The target was L-fuculose phosphate aldolase from Bacillota: MEMLLLKVKQMVVEYGEKIVKEGLVVATWGNLSARNCKDDVFVITPSGMNYTMLEPDDIVEVDLEGRPLTLNRKPSVETPLHAAIYRARPDVRAIIHTHSTNASACAAARVEIPCIMEDMAAMVGGPVKVAKYAPSGSQELAKNAVEALGDRNAVLLANHGVVAVGRDLAEAFKVCLVVEKSAEIFLKSKIAGNPVPLTEGEVKFIRDFYLNSYGQR

The starting binder was a nanobody of 120 residues: QVQLVETGGGLVQAGGSLRLSCAASGNYFRIETMGWFRQAPGKQRELVAAIARDGRTEYADSVKGRFTISRDNTKGSVYLQMNSLKPEDTAVYYCAALEPLEGGPFNLYWGRGTQVTVSS

Predicted structure:
């Protein structure tokens, strides 16, 4: 049990470094969380720490109400957001919140990212919708994010950033990359012409394939 | 590469039946999911039915109870039995298939389509 939580914390540290390397965060403003076989506990990055300096002992254990179970560090201010998603989505075992540039541009414009790419259909399952504005750390933001997320794997937070989810950190990280790429392509496609989204049926066909038949499960 | 060829379309009276067939050729053993889409004039192409390699199926609400999808994995074939046809079922029907690629994206294959016309 202790060794299994240590491995989850090690993965959070590893993916914290990956999101910095990929330029998905500004300063220390992102956060990551994951849970393993226990649905009533997750581990989350601490508030205000440099991700390249994190060690597993810095990662905070919290319950599904967002209450810290360890006293090592103060958890991310966005802990209520992560907790609410885990409560609403039993299938989600990892959450990454980033401020990546093109996705954040769509969040600032309060414009959803339509499902214009096949890898987005697989990885996200539909458009990346915009959650209504609310202050960071609030229960209102958490509620708005869950509503806009739905059964998809990504959501924009109005004037704030983006949240990606997955069945593990590797999948959530790939969602981050796909959403950022898709946001850039979307913005550029509007300059080049008129983006043409996949139909709902095409998205469902690809998404169901991905969830049940394809890849690293 | 995989090619998909649909057969079995045609003209049928309302209340009648048709069976569509789709044959895959080429390297089709890696196809995991097959399905049928349709597109009526002036409408978006919609998913009608899908079937996974393990036999799990999905149907559009408008066709549940009337249409049955099946597949033969050894032949790389998928079938759509369409019963109790209505004029609203008039469309071009397309076979589709999804092939996973190791470590990466997938391939989505489309057939050329077959016309189904249901007269009142």
């Amino acid at each position: 049990m202790e060794m299994l939580l240590l491995k989850v914390k090690q993965m959070v540290v590893e993916y914290g470094e990956k999101i910095v390397k990929e330029g998905l965060v500004v300063a220390t403003w992102g956060n990551l969380s994951a849970r393993n076989c226990k649905d009533d506990v997750f581990v989350i990055t601490p508030s205000g720490m440099n991700y390249t300096m994190l060690e597993p002992d810095d990662i905070v254990e919290v319950d599904l109400e967002g209450r810290p179970l360890t006293l090592n560090r103060k958890p991310s201010v966005e802990t209520p957001l992560h907790a609410a998603i885990y409560r609403a989505r039993p299938d989600v075992r990892a959450i990454i919140h980033t401020h990546s540039t093109n996705a954040s541009a769509c969040a600032a414009a309060r414009v959803e990212i339509p499902c214009i790419m096949e890898d987005m259909a697989a990885m996200v399952g539909g458009p990346v919708k915009v959650a209504k504005y609310a202050p960071s750390g609030s229960q209102e933001l958490a509620k708005n994010a869950v509503e806009a997320l739905g059964d998809r794997n990504a959501v924009l937070l109005a004037n704030h950033g983006v949240v990606a989810v997955g069945r593990d950190l590797a999948e959530a990280f790939k969602v981050c990359l796909v959403v950022e790429k898709s946001a850039e392509i979307f913005l550029k496609s509007k300059i080049a012409g008129n983006p043409v989204p996949l139909t709902e049926g095409e998205v469902k066909f690809i998404r169901d394939f991905y969830l049940n038949s394809y890849g690293q499960r | 590469q995989v090619q998909l060829v649909e057969t079995g379309g045609g003209l049928v009276q309302a209340g009648g039946s048709l069976r569509l067939s789709c044959a895959a050729s080429g390297n089709y053993f890696r196809i995991e999911t097959m399905g049928w889409f349709r597109q009526a004039p002036g409408k978006q192409r919609e998913l009608v039915a899908a079937i996974a390699r393990d036999g799990r199926t999905e149907y559009a609400d408008s066709v549940k109870g009337r249409f049955t999808i099946s597949r033969d994995n050894t032949k790389g074939s998928v079938y759509l039995q369409m019963n109790s046809l209505k004029p609203e079922d008039t469309a071009v029907y397309y076979c589709a298939a999804l092939e996973p690629l190791e470590g990466g994206p997938f391939n989505l294959y489309w057939g050329r389509g077959t016309q189904v016309t249901v007269s009142s």

Residues are numbered sequentially along each chain, not by an antibody scheme. Every structure and every change in binding described here was computed, and none was measured.

The site consisted mainly of a helical stretch of the target from G201 to Q216, with the loop residue T199 and a second helical patch at E118, D119, A122 and M123. Its hydrophobic center was formed by target F205, I206 and F209. The binder covered this center with L98, F106 and other CDR3 side chains, helped by T33, F37 and A50, while its CDR3 backbone hydrogen-bonded to target Y214. Salt bridges joined binder R45 to target E202 and binder E58 to target K204. Each variant was made from the best design so far and compared with it.

The first variant combined G35N, L98V and F106Y, and was expected to reduce affinity greatly. Binder L98 had rested on target F205, I206 and F209, and binder F106 on target E118, A122, I206 and F209. The variant could not be placed reliably, so its contacts were unknown. A shorter valine and an added hydroxyl may have spoiled this packing, although the asparagine near target F205 could also have contributed.

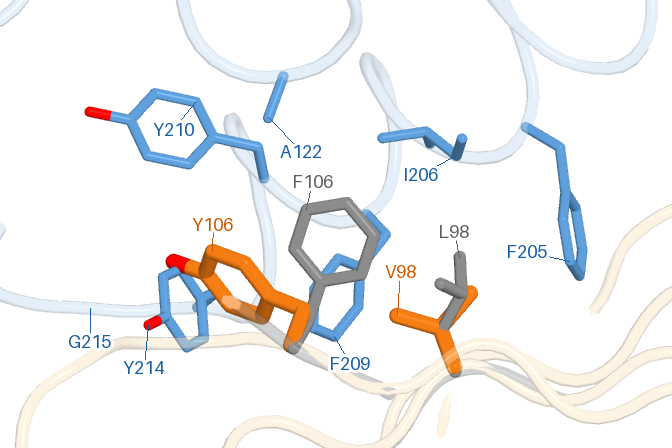
F106Y and L98V are laid onto the earlier pose near target F205, I206 and F209, with old side chains gray, new ones orange and target residues blue. Dashes in these pictures mark polar contacts in a single prediction; the description keeps to bonds found in a majority of the models.

E58Y, A97E and E99P together were also expected to reduce affinity sharply. No dependable pose emerged. Tyrosine could not keep the salt bridge from binder position 58 to target K204. Binder A97 and E99 had only grazed the target, but a new charge and a proline there might have reshaped CDR3.

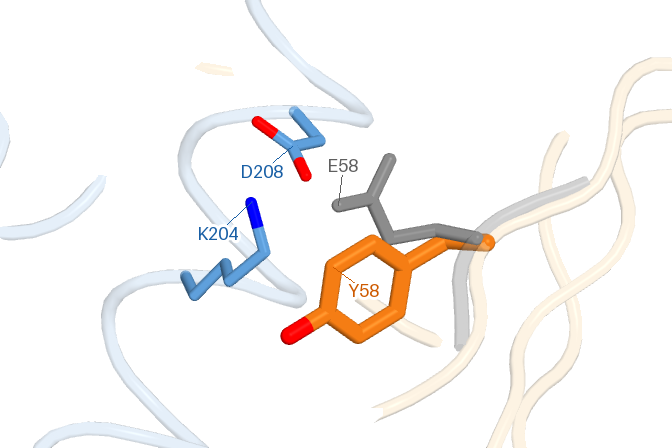
E58Y is overlaid on the earlier pose beside target K204 and D208.

The single mutation L98D was expected to reduce affinity by a large margin. The leucine had lain against target F205, I206 and F209, and without it the binding mode became uncertain. Burying a carboxylate among nonpolar groups strips away its water and offers no partner in return, which probably explains the loss.

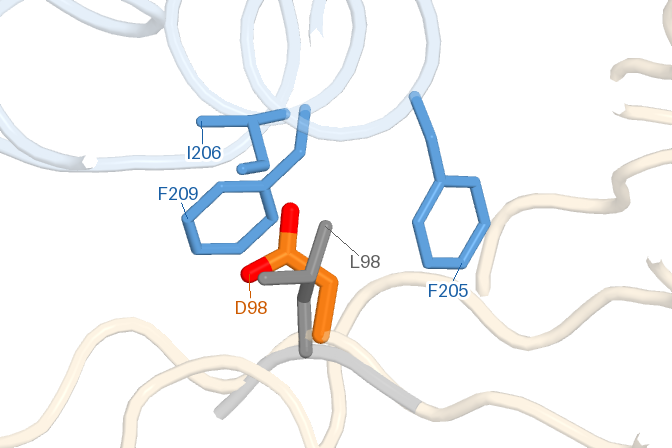
L98D is set on the earlier pose among target F205, I206 and F209.

With E32F, A52N and L98F, affinity was expected to fall steeply. Binder E32 had touched target F209 and S213, whereas binder A52 had no stable contact. Phenylalanine kept position 98 hydrophobic but may have been too bulky for the space that leucine filled. Without a trustworthy pose, its effect could not be separated from the other two.

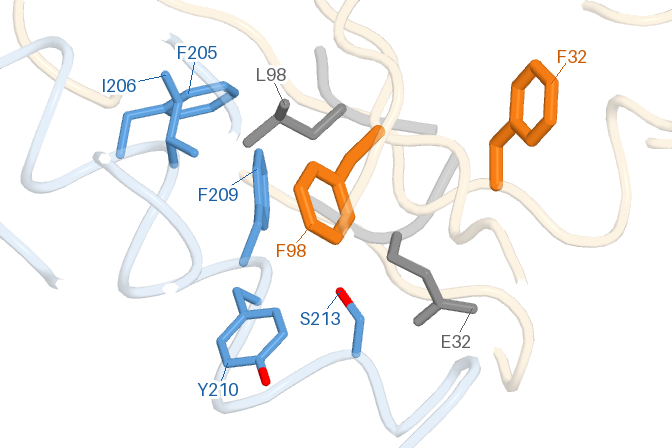
L98F and E32F appear with target F205, I206, F209 and S213.

A96W, E99Y and L101W put three aromatic residues into CDR3 and were expected to reduce affinity severely. The small binder A96 had sat against target F205, and the backbone of binder L101 had bonded to target Y214. The new arrangement was unresolved, but tryptophan at 96 could plausibly have crowded the interface.

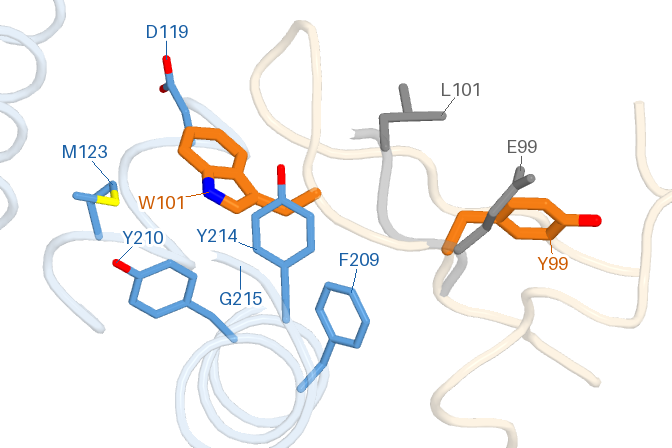
L101W and E99Y are laid onto the earlier pose near target M123, F209 and Y214.

A variant carrying R56K, G104R and F106H was expected to reduce affinity greatly. It had no convincing placement. Previously, binder R56 had touched target N212, and the binder G104 backbone had bonded to target Y214. Histidine is smaller and more polar than phenylalanine and may have covered target I206 and F209 poorly, though either companion mutation could have mattered.

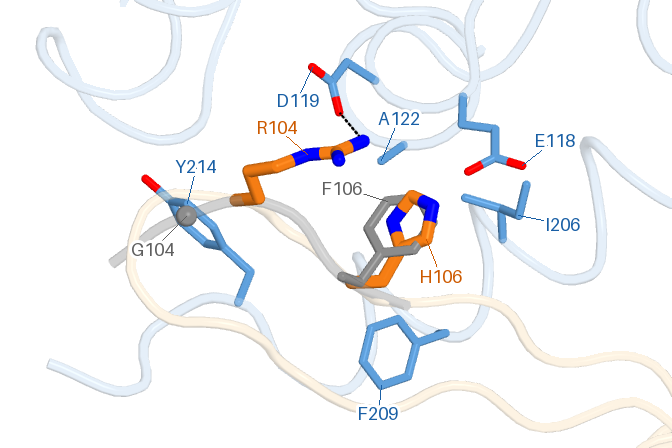
F106H and G104R are shown with target E118, D119, I206, F209 and Y214.

For G35N, A52Y, A96W and A97I, a large reduction in affinity was expected. All four enlarged a small binder residue, and positions 35, 96 and 97 had lain on or near target F205. The added bulk may have left that ring too little room, but there was no reliable model to confirm it.

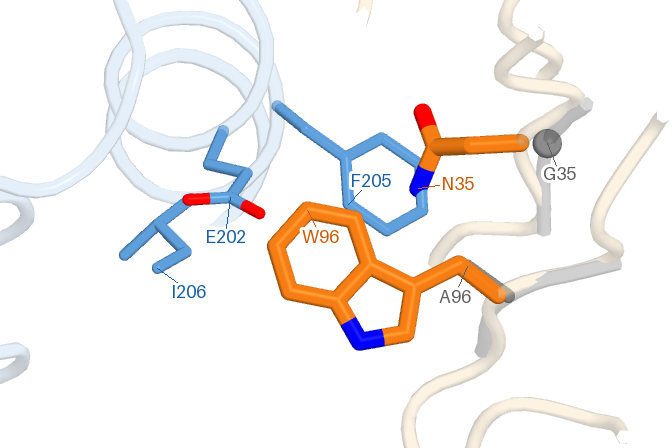
A96W and G35N are overlaid on the earlier pose by target E202, F205 and I206.

T33G, E58K, A96S and P105D were expected to reduce affinity. Binder K58 formed a salt bridge with target D208 in place of the one to K204, and binder S96 still met target F205. However, binder G33 hardly reached target F205 and F209, and binder D105 lost the backbone bond to target Y214. Binder L98 also came away from target F205. Some contacts formed elsewhere, but the losses apparently outweighed them.

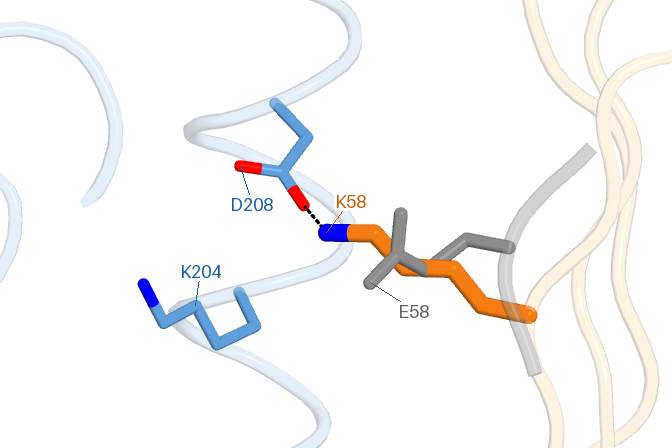
E58K is shown beside target K204 and D208.

Reduced affinity was likewise expected from A52S, A96V and P100F. Binder S52 made no lasting contact, and V96 stayed on target F205. Binder F100 kept target F209 but exchanged Y214 for S213, while binder W110 left target E202. Losing the proline's packing on tyrosine, or its restraint on the loop, may have been the cost.

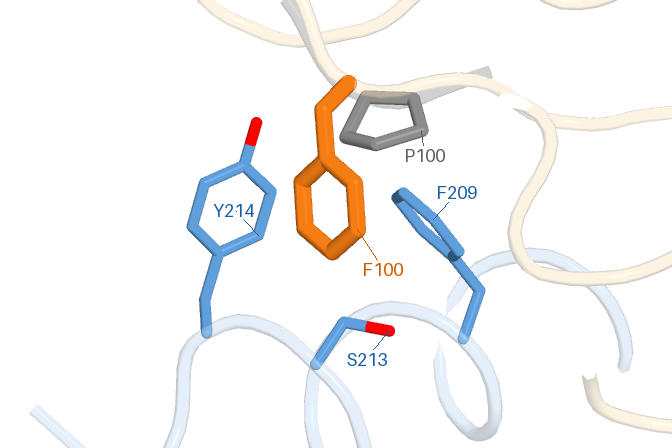
P100F appears with target F209, S213 and Y214.

R30N, alone in CDR1, was expected to enhance affinity. Neither the arginine nor the asparagine held a steady contact with the target, so the contacts did not explain the gain. This variant became the best design so far, and N30 was carried forward.

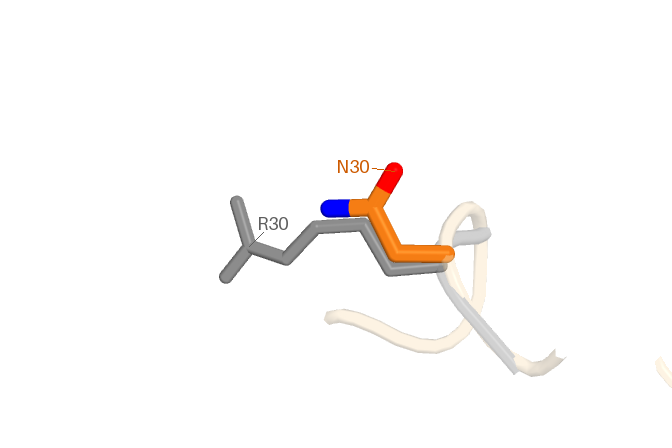
R30N is shown with no target residue close enough to draw.

Adding E58R, L98I, F106K and L108W was expected to reduce affinity sharply. The complex could not be modelled with confidence. Lysine brought a charge to where binder F106 had covered target I206 and F209, which probably suited that surface poorly despite target E118 nearby. The other mutations reversed the charge facing target K204 and reshaped two side chains on target F205.

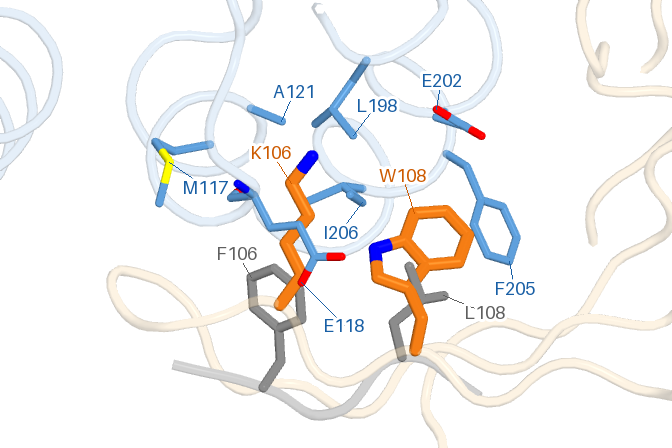
F106K and L108W are set on the earlier pose near target E118, E202, F205 and I206.

The combination of E32Y, L98W and F106V was expected to reduce affinity greatly. All three original binder residues had touched target F209, and no credible pose was found for their replacements. Enlarging position 98 while shrinking 106 preserved hydrophobic character, suggesting that shape mattered as well.

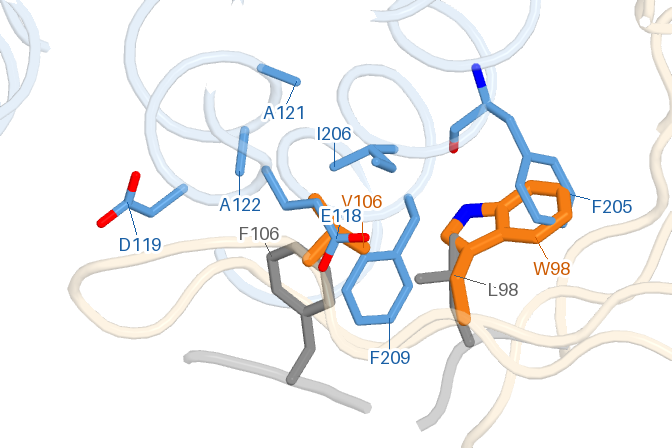
F106V and L98W are laid onto the earlier pose by target A122, F205, I206 and F209.

E32D, T33I, F106Y and L108I gave another large expected reduction in affinity. The replaced binder residues had each lain on target F205, F209 or both. The new contacts were uncertain, but several modest changes to one closely fitted surface may have added up. F106Y had now appeared in two poor variants, though never alone.

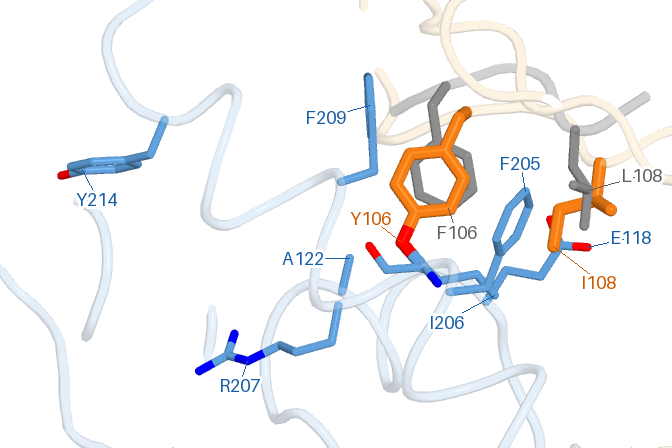
F106Y and L108I appear with target E118, F205, I206 and F209.

E32F, A52L, E58D and G104F were expected to enhance affinity. Binder G104 had only brushed target Y214 in the best design so far. F104 spread over target D119, A122, M123 and Y210 and made a backbone hydrogen bond to Y214, as did binder L101. Binder L52 reached target D208 and N212, and binder D54 replaced R56 as the hydrogen-bond partner of that asparagine. Binder D58 kept the salt bridge to target K204, still near the like charge of D208, while binder F32 lacked the glutamate's contact with target F209. Covering more surface with the core left intact was a likely source of the gain, although no mutation was isolated. All four were carried forward.

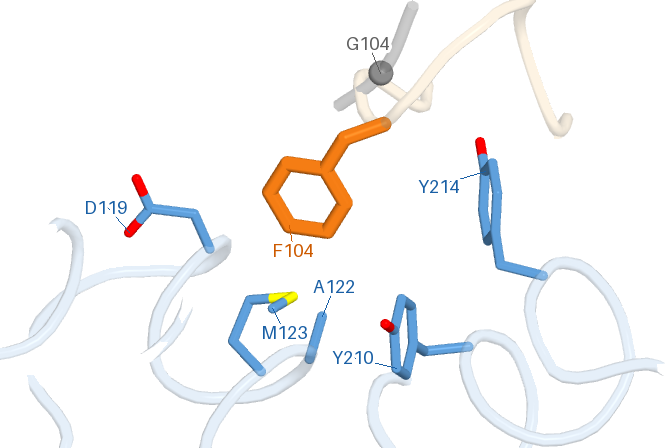
G104F is shown with target D119, A122, M123, Y210 and Y214.

On that background, L52E, R53G, R56K and L101F were expected to reduce affinity steeply. Binder E52 hydrogen-bonded to target N212 but no longer lay against D208, whose negative charge may have repelled it. Binder positions 53 and 56 lost their light contacts, and D54 lost its bond to target N212. The backbone bonds from binder positions 101 and 105 to target Y214 also disappeared, so both CDR2 and CDR3 seemed less well anchored.

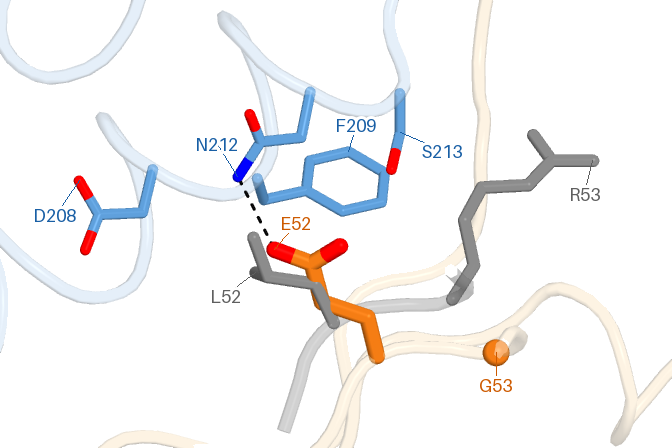
L52E and R53G appear beside target D208, F209, N212 and S213.

With F29S, T57A and E102P, enhanced affinity was expected. None of these positions contacted the target steadily before or after, so any effect was presumably indirect, perhaps through loop shape. Binder F32 now settled on target F209, N212 and S213, although binder L52 left target D208 and binder D54 lost its bond to target N212. This became the best design so far, with all three mutations retained.

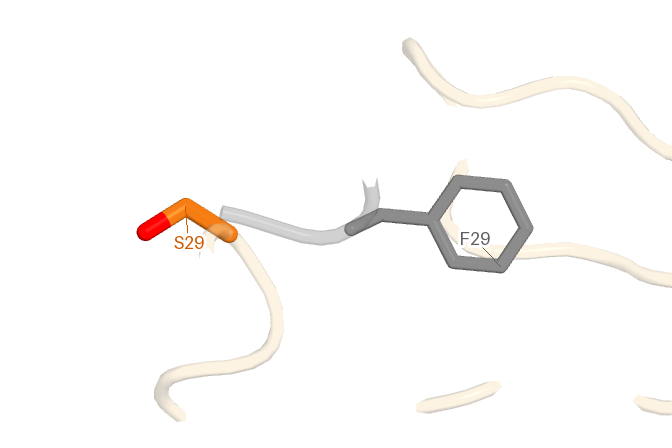
F29S is shown with no target residue within drawing range.

F32N, A50F and P105F were expected to reduce affinity. Binder N32 still touched target F209 and hydrogen-bonded to S213, and binder F105 kept the backbone bond to target Y214. Binder F50 extended across target K204, F205 and D208. Meanwhile, binder Q44 and R45 lost target T199, and binder L47 lost target K204. The larger residue at 50 may have pushed this framework edge away.

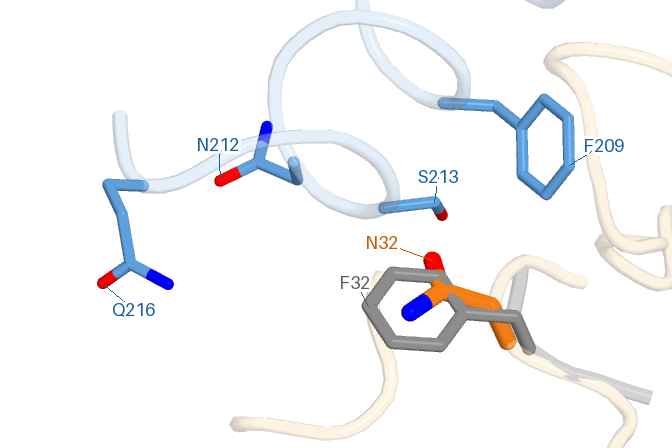
F32N appears with target F209, N212, S213 and Q216.

A variant with M34L, E99P and L101V was expected to reduce affinity greatly. Binder positions 34 and 99 remained marginal contacts, but V101 lost the backbone bond to target Y214. The salt bridge from binder R45 to target E202 also went, as did the packing of binder P100 on target F209 and binder F32 on target N212. Proline and branched valine both restrict the backbone and may have distorted CDR3, outweighing the contacts gained elsewhere.

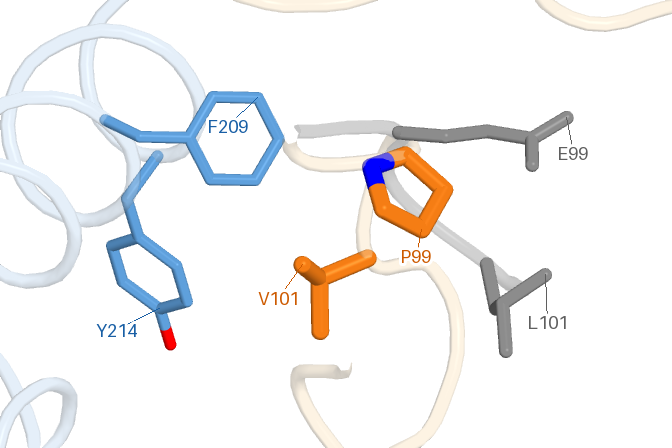
L101V and E99P are shown near target F209 and Y214.

The best design overall carried F29S, R30N, E32F, A52L, T57A, E58D, E102P and G104F. Its interface was modelled with confidence, and together these mutations were expected to enhance affinity greatly over the start.

Its sequence was: QVQLVETGGGLVQAGGSLRLSCAASGNYSNIFTMGWFRQAPGKQRELVAAILRDGRADYADSVKGRFTISRDNTKGSVYLQMNSLKPEDTAVYYCAALEPLPGFPFNLYWGRGTQVTVSS

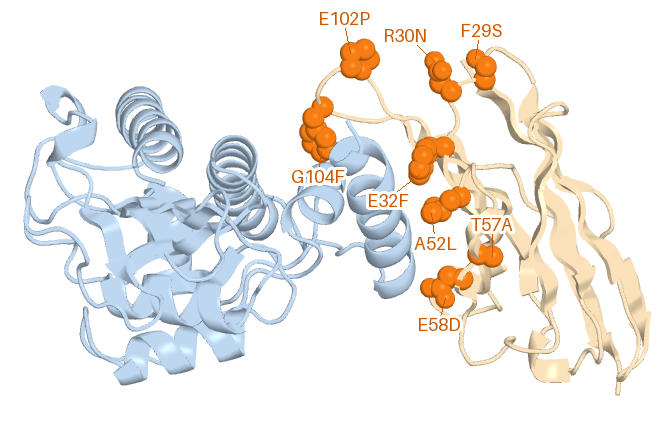
The whole final complex shows the target in pale blue, the binder in pale orange and the side chains that differ from the start as orange spheres.

The predictions favored a closely fitted hydrophobic surface over target F205, I206 and F209. Leucine at binder position 98 and phenylalanine at 106 were central, supported by T33, F37, L108 and the small A50 and A96. Every variant that changed 98 or 106 was expected to bind far more weakly, although only L98D was tested alone.

Around that core, the predictions favored a CDR3 backbone able to hydrogen-bond to target Y214, with binder P100, L101 and P105 retained. The preferred design also placed an aromatic ring at 104 against target A122 and M123, another at 32 against target F209, and leucine at 52 against target N212. It kept binder R45 paired with target E202 and an acidic residue at 58 paired with target K204. The clearest thing to avoid was a negative charge at binder position 98. Less certainly, because the mutations came in groups, the predictions disfavored polar replacements at 106, extra bulk around target F205 and proline at binder position 99.